Substitutions in a nanobody modelled against the toxin RelG

The target is RelG from Flavisolibacter ginsenosidimutans: MYKVFVSEKVENEVKKIPIQYAKKIVEKINLLSENPRPYGNNKLSGFDNLYRIRVGIYRIIYTIEDEILTVEVVKVDHRNSAYK

The starting nanobody is: QVQLQESGGGLVQPGGSLRLSCSASGSVSSIYNFGWYRQALGKQRELVANIDSSGSTYYIDSVKGRFTISRDNAKNMVYLQMNSLKPEDTAVYFCNARVIYRGFLISSKRYWGQGTQVTVSS

Predicted complex (target, then binder):
Amino acid sequence: MYKVFVSEKVENEVKKIPIQYAKKIVEKINLLSENPRPYGNNKLSGFDNLYRIRVGIYRIIYTIEDEILTVEVVKVDHRNSAYK
Amino acid sequence: QVQLQESGGGLVQPGGSLRLSCSASGSVSSIYNFGWYRQALGKQRELVANIDSSGSTYYIDSVKGRFTISRDNAKNMVYLQMNSLKPEDTAVYFCNARVIYRGFLISSKRYWGQGTQVTVSS
């Protein structure tokens, strides 16, 4: 199983999200431990090893380091965010 | 805040040995794992070895059986014993520490040392 971490920035961003969506985001993040490349994932950059999954109107951006079975969530934002 | 300082690099002949050391200071109580990474000239930084808080280790295939990572939690030190060195091991070696914080999610931050040069030259 993979170990899943978030950045401090991401933890703070999730706290600002309405609870009904935040719970689903947390569930999706935790499921990455069993499968870091779930159905519907998109690889964003070949050299940065970035991945994206969706949760409702939000997206989760994360990295995978397969050698040490580690996932790091680096961004959670609104899919249509203008400040991206 | 964690500061890392590597030492023990140098020039060595093929087949030789070196022992790298990394000293961690600052807010060290939450360090979860240490890793050694290396970067050869013109190449991307790559993982070499990792050791977690339970003492479980990982090595890339090219160094298995030749390199050993270990840690001394009392001294906040991590080591890389490098035996049977080869020219392809020539690189700058970086110590890395992952610090975790427990909240409703497990958050983390990674810290890097300045690096130490290892040169294996025939």

The site combines a strand around RelG's Phe5 and Val6, helical residues including Glu11, Val26 and Ile29, and a patch with Glu65, Glu67, Ile68 and Glu72. The nanobody's CDR3 pairs with the strand through backbone hydrogen bonds, while CDR2 lies against Ile68.

Structures and binding outcomes here are all computed, not measured. Numbering is sequential along each chain. Substituted residues always belong to the nanobody, and the partners they touch to RelG. Each candidate is compared with the reference, the best design so far, initially the starting nanobody.

Candidate 1 is Tyr32Arg/Asn50Tyr/Ile100Val/Ser107Gln. Tyr32 touches Lys3 and Phe5, Asn50 meets Ile68, Ile100 rests on Phe5, and Ser107 contacts Val6 and hydrogen-bonds to Glu11. The predicted effect is strongly negative. No reliable pose emerges, so the cause is unclear, though arginine near Lys3 could be repelled.

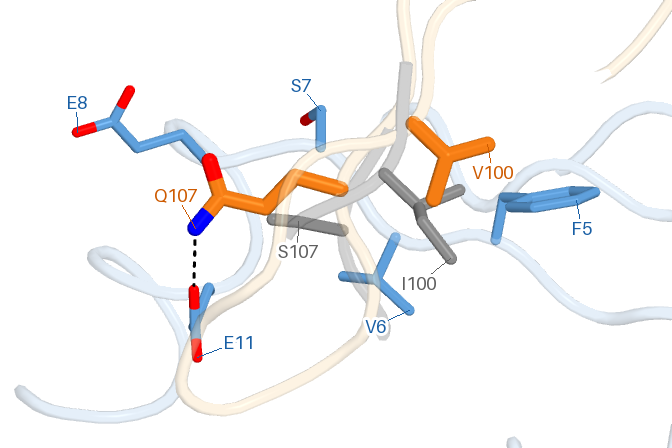
Ser107Gln and Ile100Val near Phe5, Val6 and Glu11, with old side chains gray, new ones orange and target residues blue. These views use one predicted model apiece and draw its polar contacts as dashes; the discussion ignores those that don't recur across predictions.

Candidate 2 is Phe34Met/Tyr58Lys. Phe34 has no persistent partner, and Tyr58 in CDR2 lies against Glu67 and Ile68. This is expected to be a stronger binder and becomes the reference. Met34 also stays off the target, Lys58 keeps only Ile68, and the nanobody's Arg110 gains a salt bridge to Glu72. Positive charge may suit this acidic patch, although Lys58 forms no salt bridge itself.

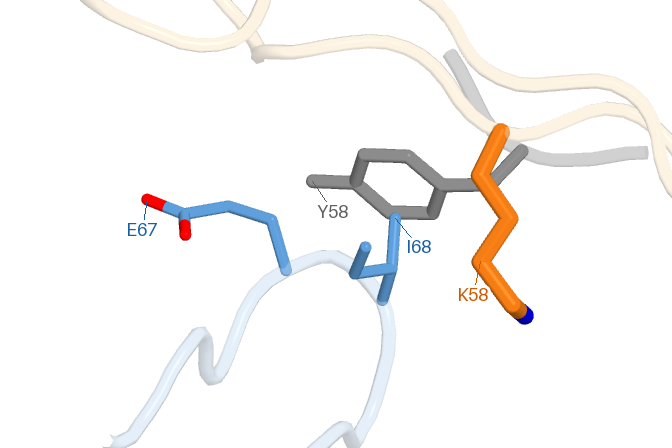
Tyr58Lys beside Glu67 and Ile68.

Candidate 3 is Asn33Asp/Ile106Glu. Asn33 makes no lasting contact, while Ile106 covers Phe5 and pairs its backbone with Val6. The pair is predicted to weaken binding greatly, and the complex cannot be modelled with confidence. A carboxylate is probably a poor neighbor for Phe5's ring.

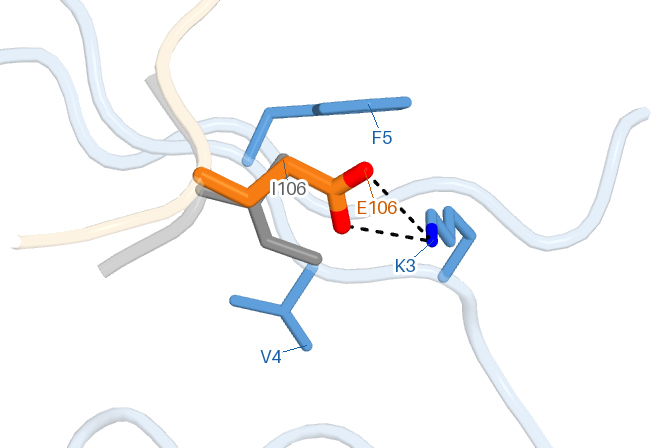
Ile106Glu with Lys3, Val4 and Phe5.

Candidate 4 is Asn50Ile/Gly103His/Phe104Asn/Ser107Arg. Asn50 touches Ile68, Gly103 grazes Glu11, Phe104 lies across Glu11, Val14, Lys15 and Val26, and Ser107 meets Val6 and Glu11. The combination is computed to be highly unfavorable. Without a dependable pose, the loss of Phe104's broad contact is only one possible cause.

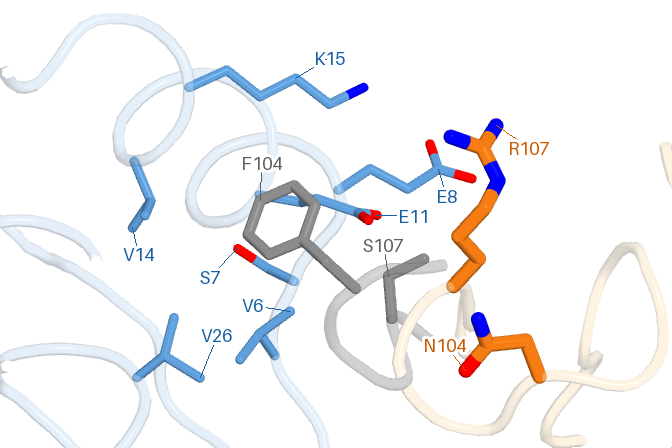
Phe104Asn and Ser107Arg overlaid on the reference pose, near Glu11, Val14, Lys15 and Val26.

Candidate 5 is Arg98Met/Leu105Trp. Arg98 leans on Phe5 and forms a salt bridge with Glu72, and Leu105 nestles among Val6, Val26 and Ile29. A much weaker binder is expected, with no convincing placement. Methionine cannot supply the charge, and tryptophan may be too big for that hydrophobic pocket.

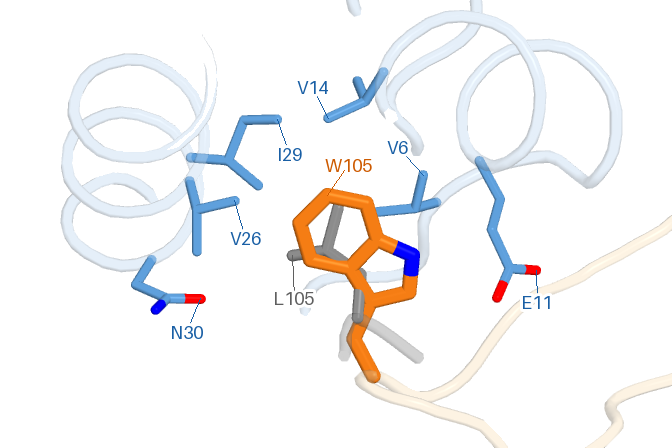
Leu105Trp among Val6, Val26 and Ile29.

Candidate 6 is Ile106Phe/Ser107Lys. Ile106 sits on Phe5, and Ser107 touches Val6 and hydrogen-bonds to Glu11. These substitutions are expected to reduce affinity sharply. Lys107 reaches Glu8 and forms a salt bridge with Glu11, but leaves Val6. Phe106 keeps its backbone bond yet loses Phe5, and the nanobody's Leu105 loses Ile29. The new charge pair apparently cannot repay the lost nonpolar contact.

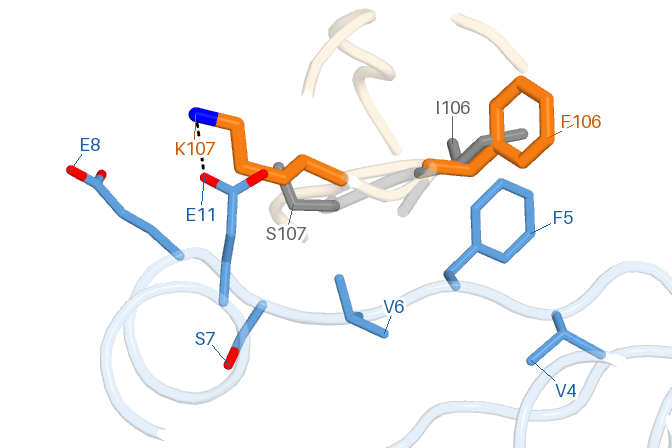
Ser107Lys and Ile106Phe near Phe5, Val6, Glu8 and Glu11.

Candidate 7 is Ser30Arg/Ser54Glu/Ile100Val/Ile106Gln. Neither serine steadily touches RelG, while both isoleucines contact Phe5. The predicted effect is negative. Arg30 and Glu54 find no partners, Val100 and Gln106 retain Phe5, the backbone pairing with Val6 survives, and the nanobody's Leu105 adds a backbone hydrogen bond to Glu11. The contacts do not explain the decline, though a less hydrophobic cover over Phe5 might.

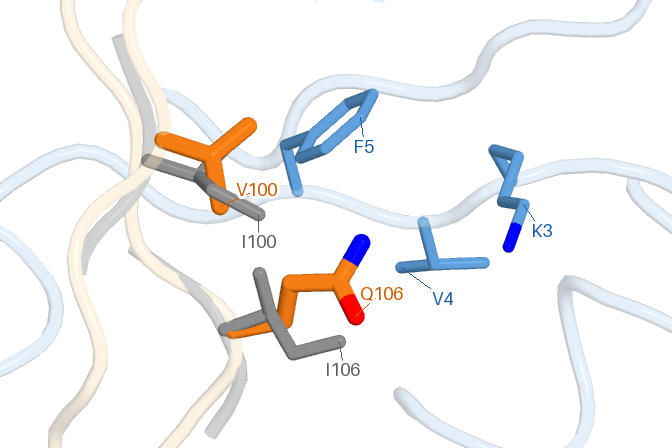
Ile106Gln and Ile100Val with Lys3, Val4 and Phe5.

Candidate 8 is Lys58Tyr/Tyr101Lys/Ile106Gln/Ser108Ala. Lys58 touches Ile68, Tyr101 brushes Glu8, and Ile106 and Ser108 each contact Phe5 and bond to Val6's backbone. Binding is predicted to weaken substantially, and no trustworthy pose results. Undoing the lysine at 58 or making 106 polar could each contribute.

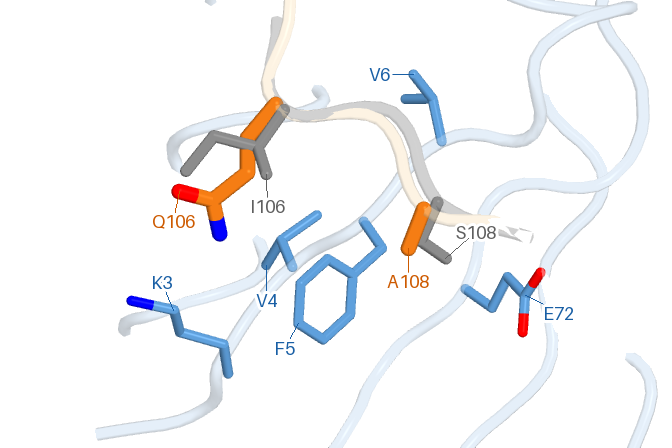
Ser108Ala and Ile106Gln near Phe5, Val6 and Glu72.

Candidate 9 is Tyr101Lys/Phe104Arg/Ile106Trp/Ser107Phe, all in CDR3. Tyr101 skims Glu8, Phe104 spans Glu11, Val14, Lys15 and Val26, Ile106 covers Phe5, and Ser107 meets Val6 and Glu11. The set is expected to enhance affinity and becomes the reference. Lys101 forms a salt bridge with Glu11, Trp106 keeps Phe5 and the Val6 backbone bond, and Phe107 spreads over Val6, Glu8 and Glu11. Arg104 merely grazes Asn30. The nanobody's Ser108 gains hydrogen bonds to Glu8's backbone and to Glu72, and its Lys109 now touches Glu8. Closer pairing along the strand plausibly outweighs the lost Phe104 contacts, but no single substitution can take the credit.

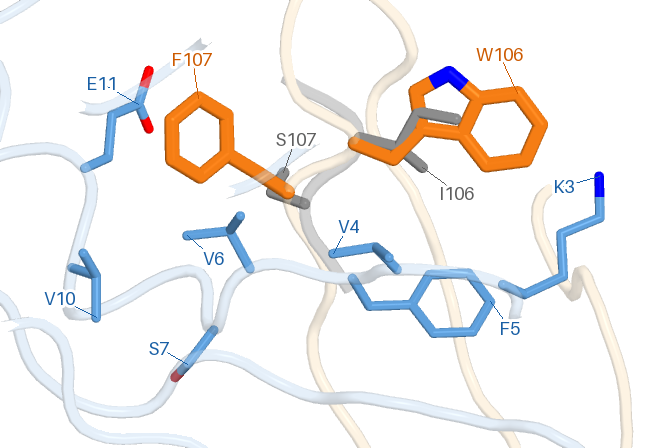
Ser107Phe and Ile106Trp near Phe5, Val6 and Glu11.

Candidate 10 is Lys58Arg/Arg110Asn. Lys58 rests on Ile68, and Arg110 pairs with Glu72. The change is computed to be very unfavorable, leaving the pose uncertain. Since position 58 stays positive, the missing salt bridge at 110 seems the likelier cause.

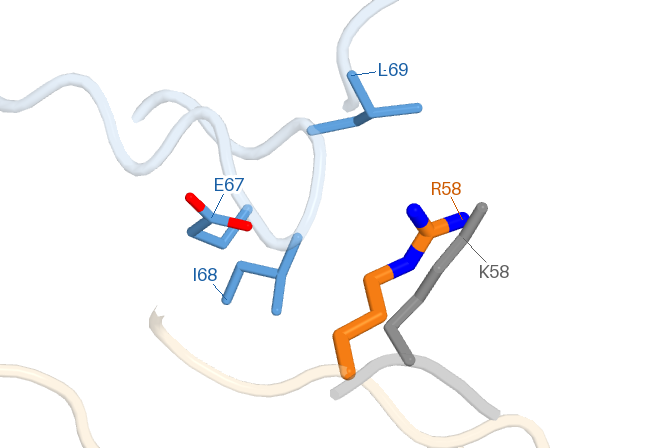
Lys58Arg beside Glu67, Ile68 and Leu69.

Candidate 11 is Leu105Asn/Trp106Gln/Phe107Ser/Lys109Ser. Leu105 occupies its pocket, Trp106 covers Phe5, Phe107 lies over Val6, Glu8 and Glu11, and Lys109 touches Glu8. This is expected to be a far weaker binder. Asn105 and Ser109 lose steady contact, Gln106 shifts to Val4 while still bonding to Val6, and Ser107 only hydrogen-bonds to Glu11. The nanobody's Lys101 trades Glu11 for Glu8, and its Ser108 loses both recently gained bonds. Backbone pairing evidently needs nonpolar side chains around it.

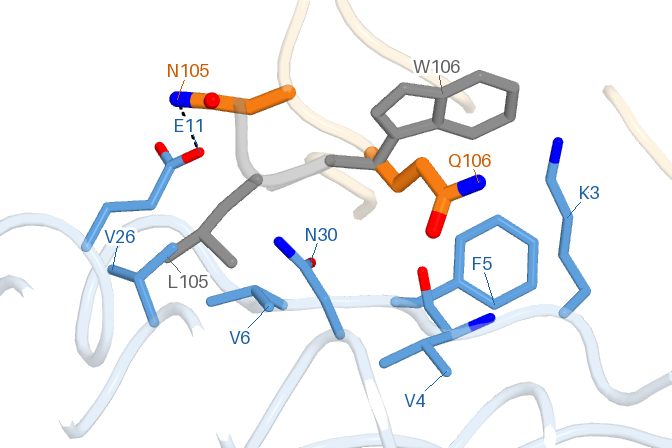
Trp106Gln and Leu105Asn near Val4, Phe5, Val6 and Val26.

Candidate 12 is Leu105Ile/Phe107Pro. Leu105 contacts Val6, Val26 and Ile29, and Phe107 contacts Val6, Glu8 and Glu11. The predicted effect is heavily negative, with no credible pose. Proline may distort the paired strand, which prevents a separate verdict on isoleucine.

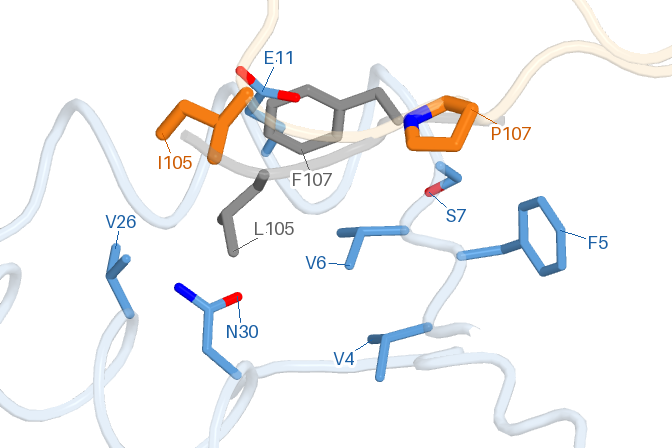
Phe107Pro and Leu105Ile near Val6, Glu11 and Val26.

Candidate 13 is Ile100Val/Arg104Leu/Leu105Phe/Arg110Glu. Ile100 touches Phe5, Arg104 skims Asn30, Leu105 fills the pocket, and Arg110 pairs with Glu72. Affinity is expected to fall steeply, and the nanobody has no well-defined placement. Glu110 would face a like charge, and Phe105 may crowd the pocket.

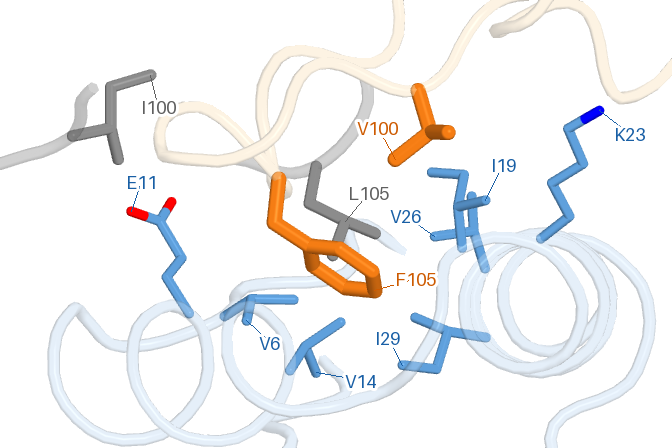
Leu105Phe and Ile100Val, with Val6, Val26 and Ile29 among the residues drawn.

Candidate 14 is Asn50Val/Phe107Asp. Asn50 meets Ile68, and Phe107 covers Val6, Glu8 and Glu11. Together they are predicted to weaken binding severely, and the pose is unresolved. Aspartate would give up nonpolar surface and probably repel the two glutamates.

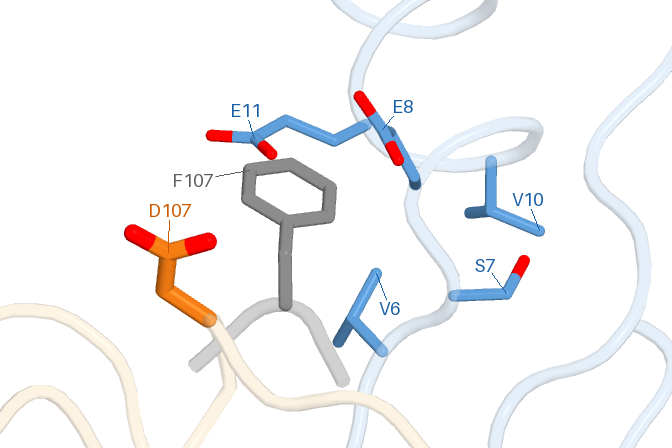
Phe107Asp near Val6, Glu8 and Glu11.

Candidate 15 is Tyr32Glu/Arg104Tyr. Tyr32 in CDR1 rests on Phe5, while Arg104 hardly reaches Asn30. The result is computed to be strongly unfavorable, without a reliable complex. Losing the ring beside Phe5 is a plausible cause, as is a more negative nanobody facing an acidic site.

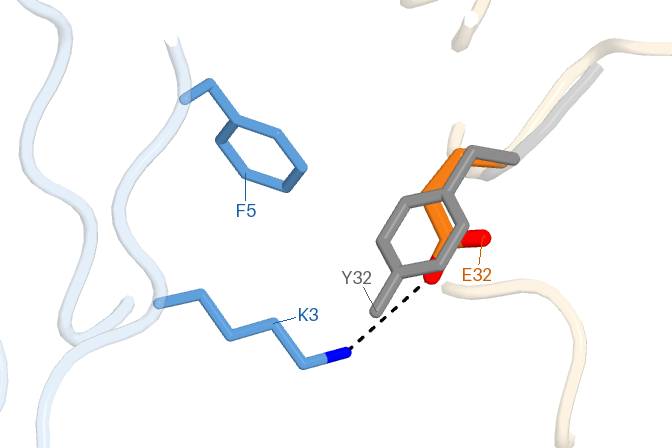
Tyr32Glu with Lys3 and Phe5.

Candidate 16 is Arg98Leu/Lys101Tyr. Arg98 contacts Phe5 and pairs with Glu72, and Lys101 pairs with Glu11. A considerably weaker binder is expected, and no secure pose is found. Removing both charge pairs is the likely reason.

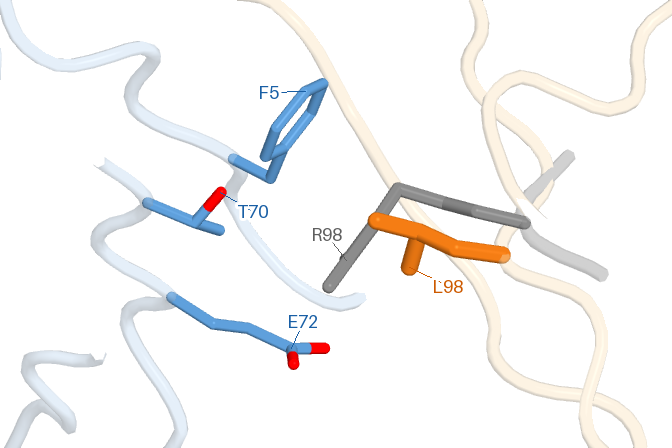
Arg98Leu near Phe5, Thr70 and Glu72.

The best design overall is candidate 9, carrying Phe34Met/Tyr58Lys/Tyr101Lys/Phe104Arg/Ile106Trp/Ser107Phe. It is predicted to bind far more strongly than the start, with moderate confidence in its interface. Its sequence is: QVQLQESGGGLVQPGGSLRLSCSASGSVSSIYNMGWYRQALGKQRELVANIDSSGSTKYIDSVKGRFTISRDNAKNMVYLQMNSLKPEDTAVYFCNARVIKRGRLWFSKRYWGQGTQVTVSS

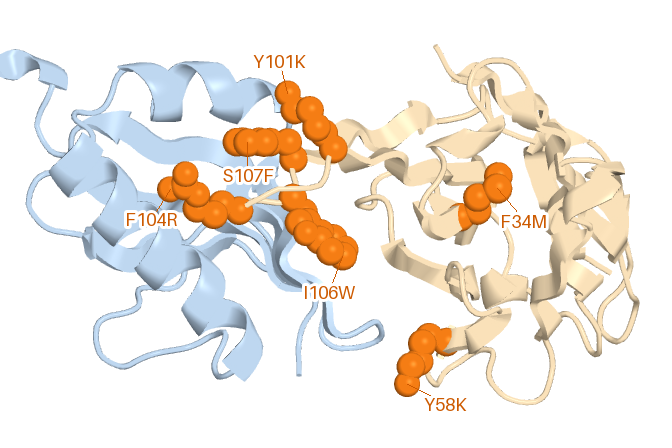
The final complex, with RelG pale blue, the nanobody pale orange and side chains that differ from the start as orange spheres.

The predictions favor a CDR3 that pairs with RelG's strand through nanobody positions 106 and 108, supported by nonpolar side chains. Leu105 fits against the target's Val6, Val26 and Ile29, and Phe107 covers Val6 and the nearby helix. The nanobody's Tyr32, Ile100 and Trp106 gather around the target's Phe5. Around this core, positive charges are favored: Arg98 and Arg110 for the target's Glu72, and Lys101 for its Glu11. The nanobody's Asn50 and Lys58 rest on the target's Ile68, and position 104 can do without its ring in the right company.

The predictions disfavor candidates that replace Leu105, remove those salt bridges, put acidic residues at 32, 106, 107 or 110, or introduce glutamine at 106 or proline at 107. Every substitution was tested alongside others, so these preferences are inferred from combinations.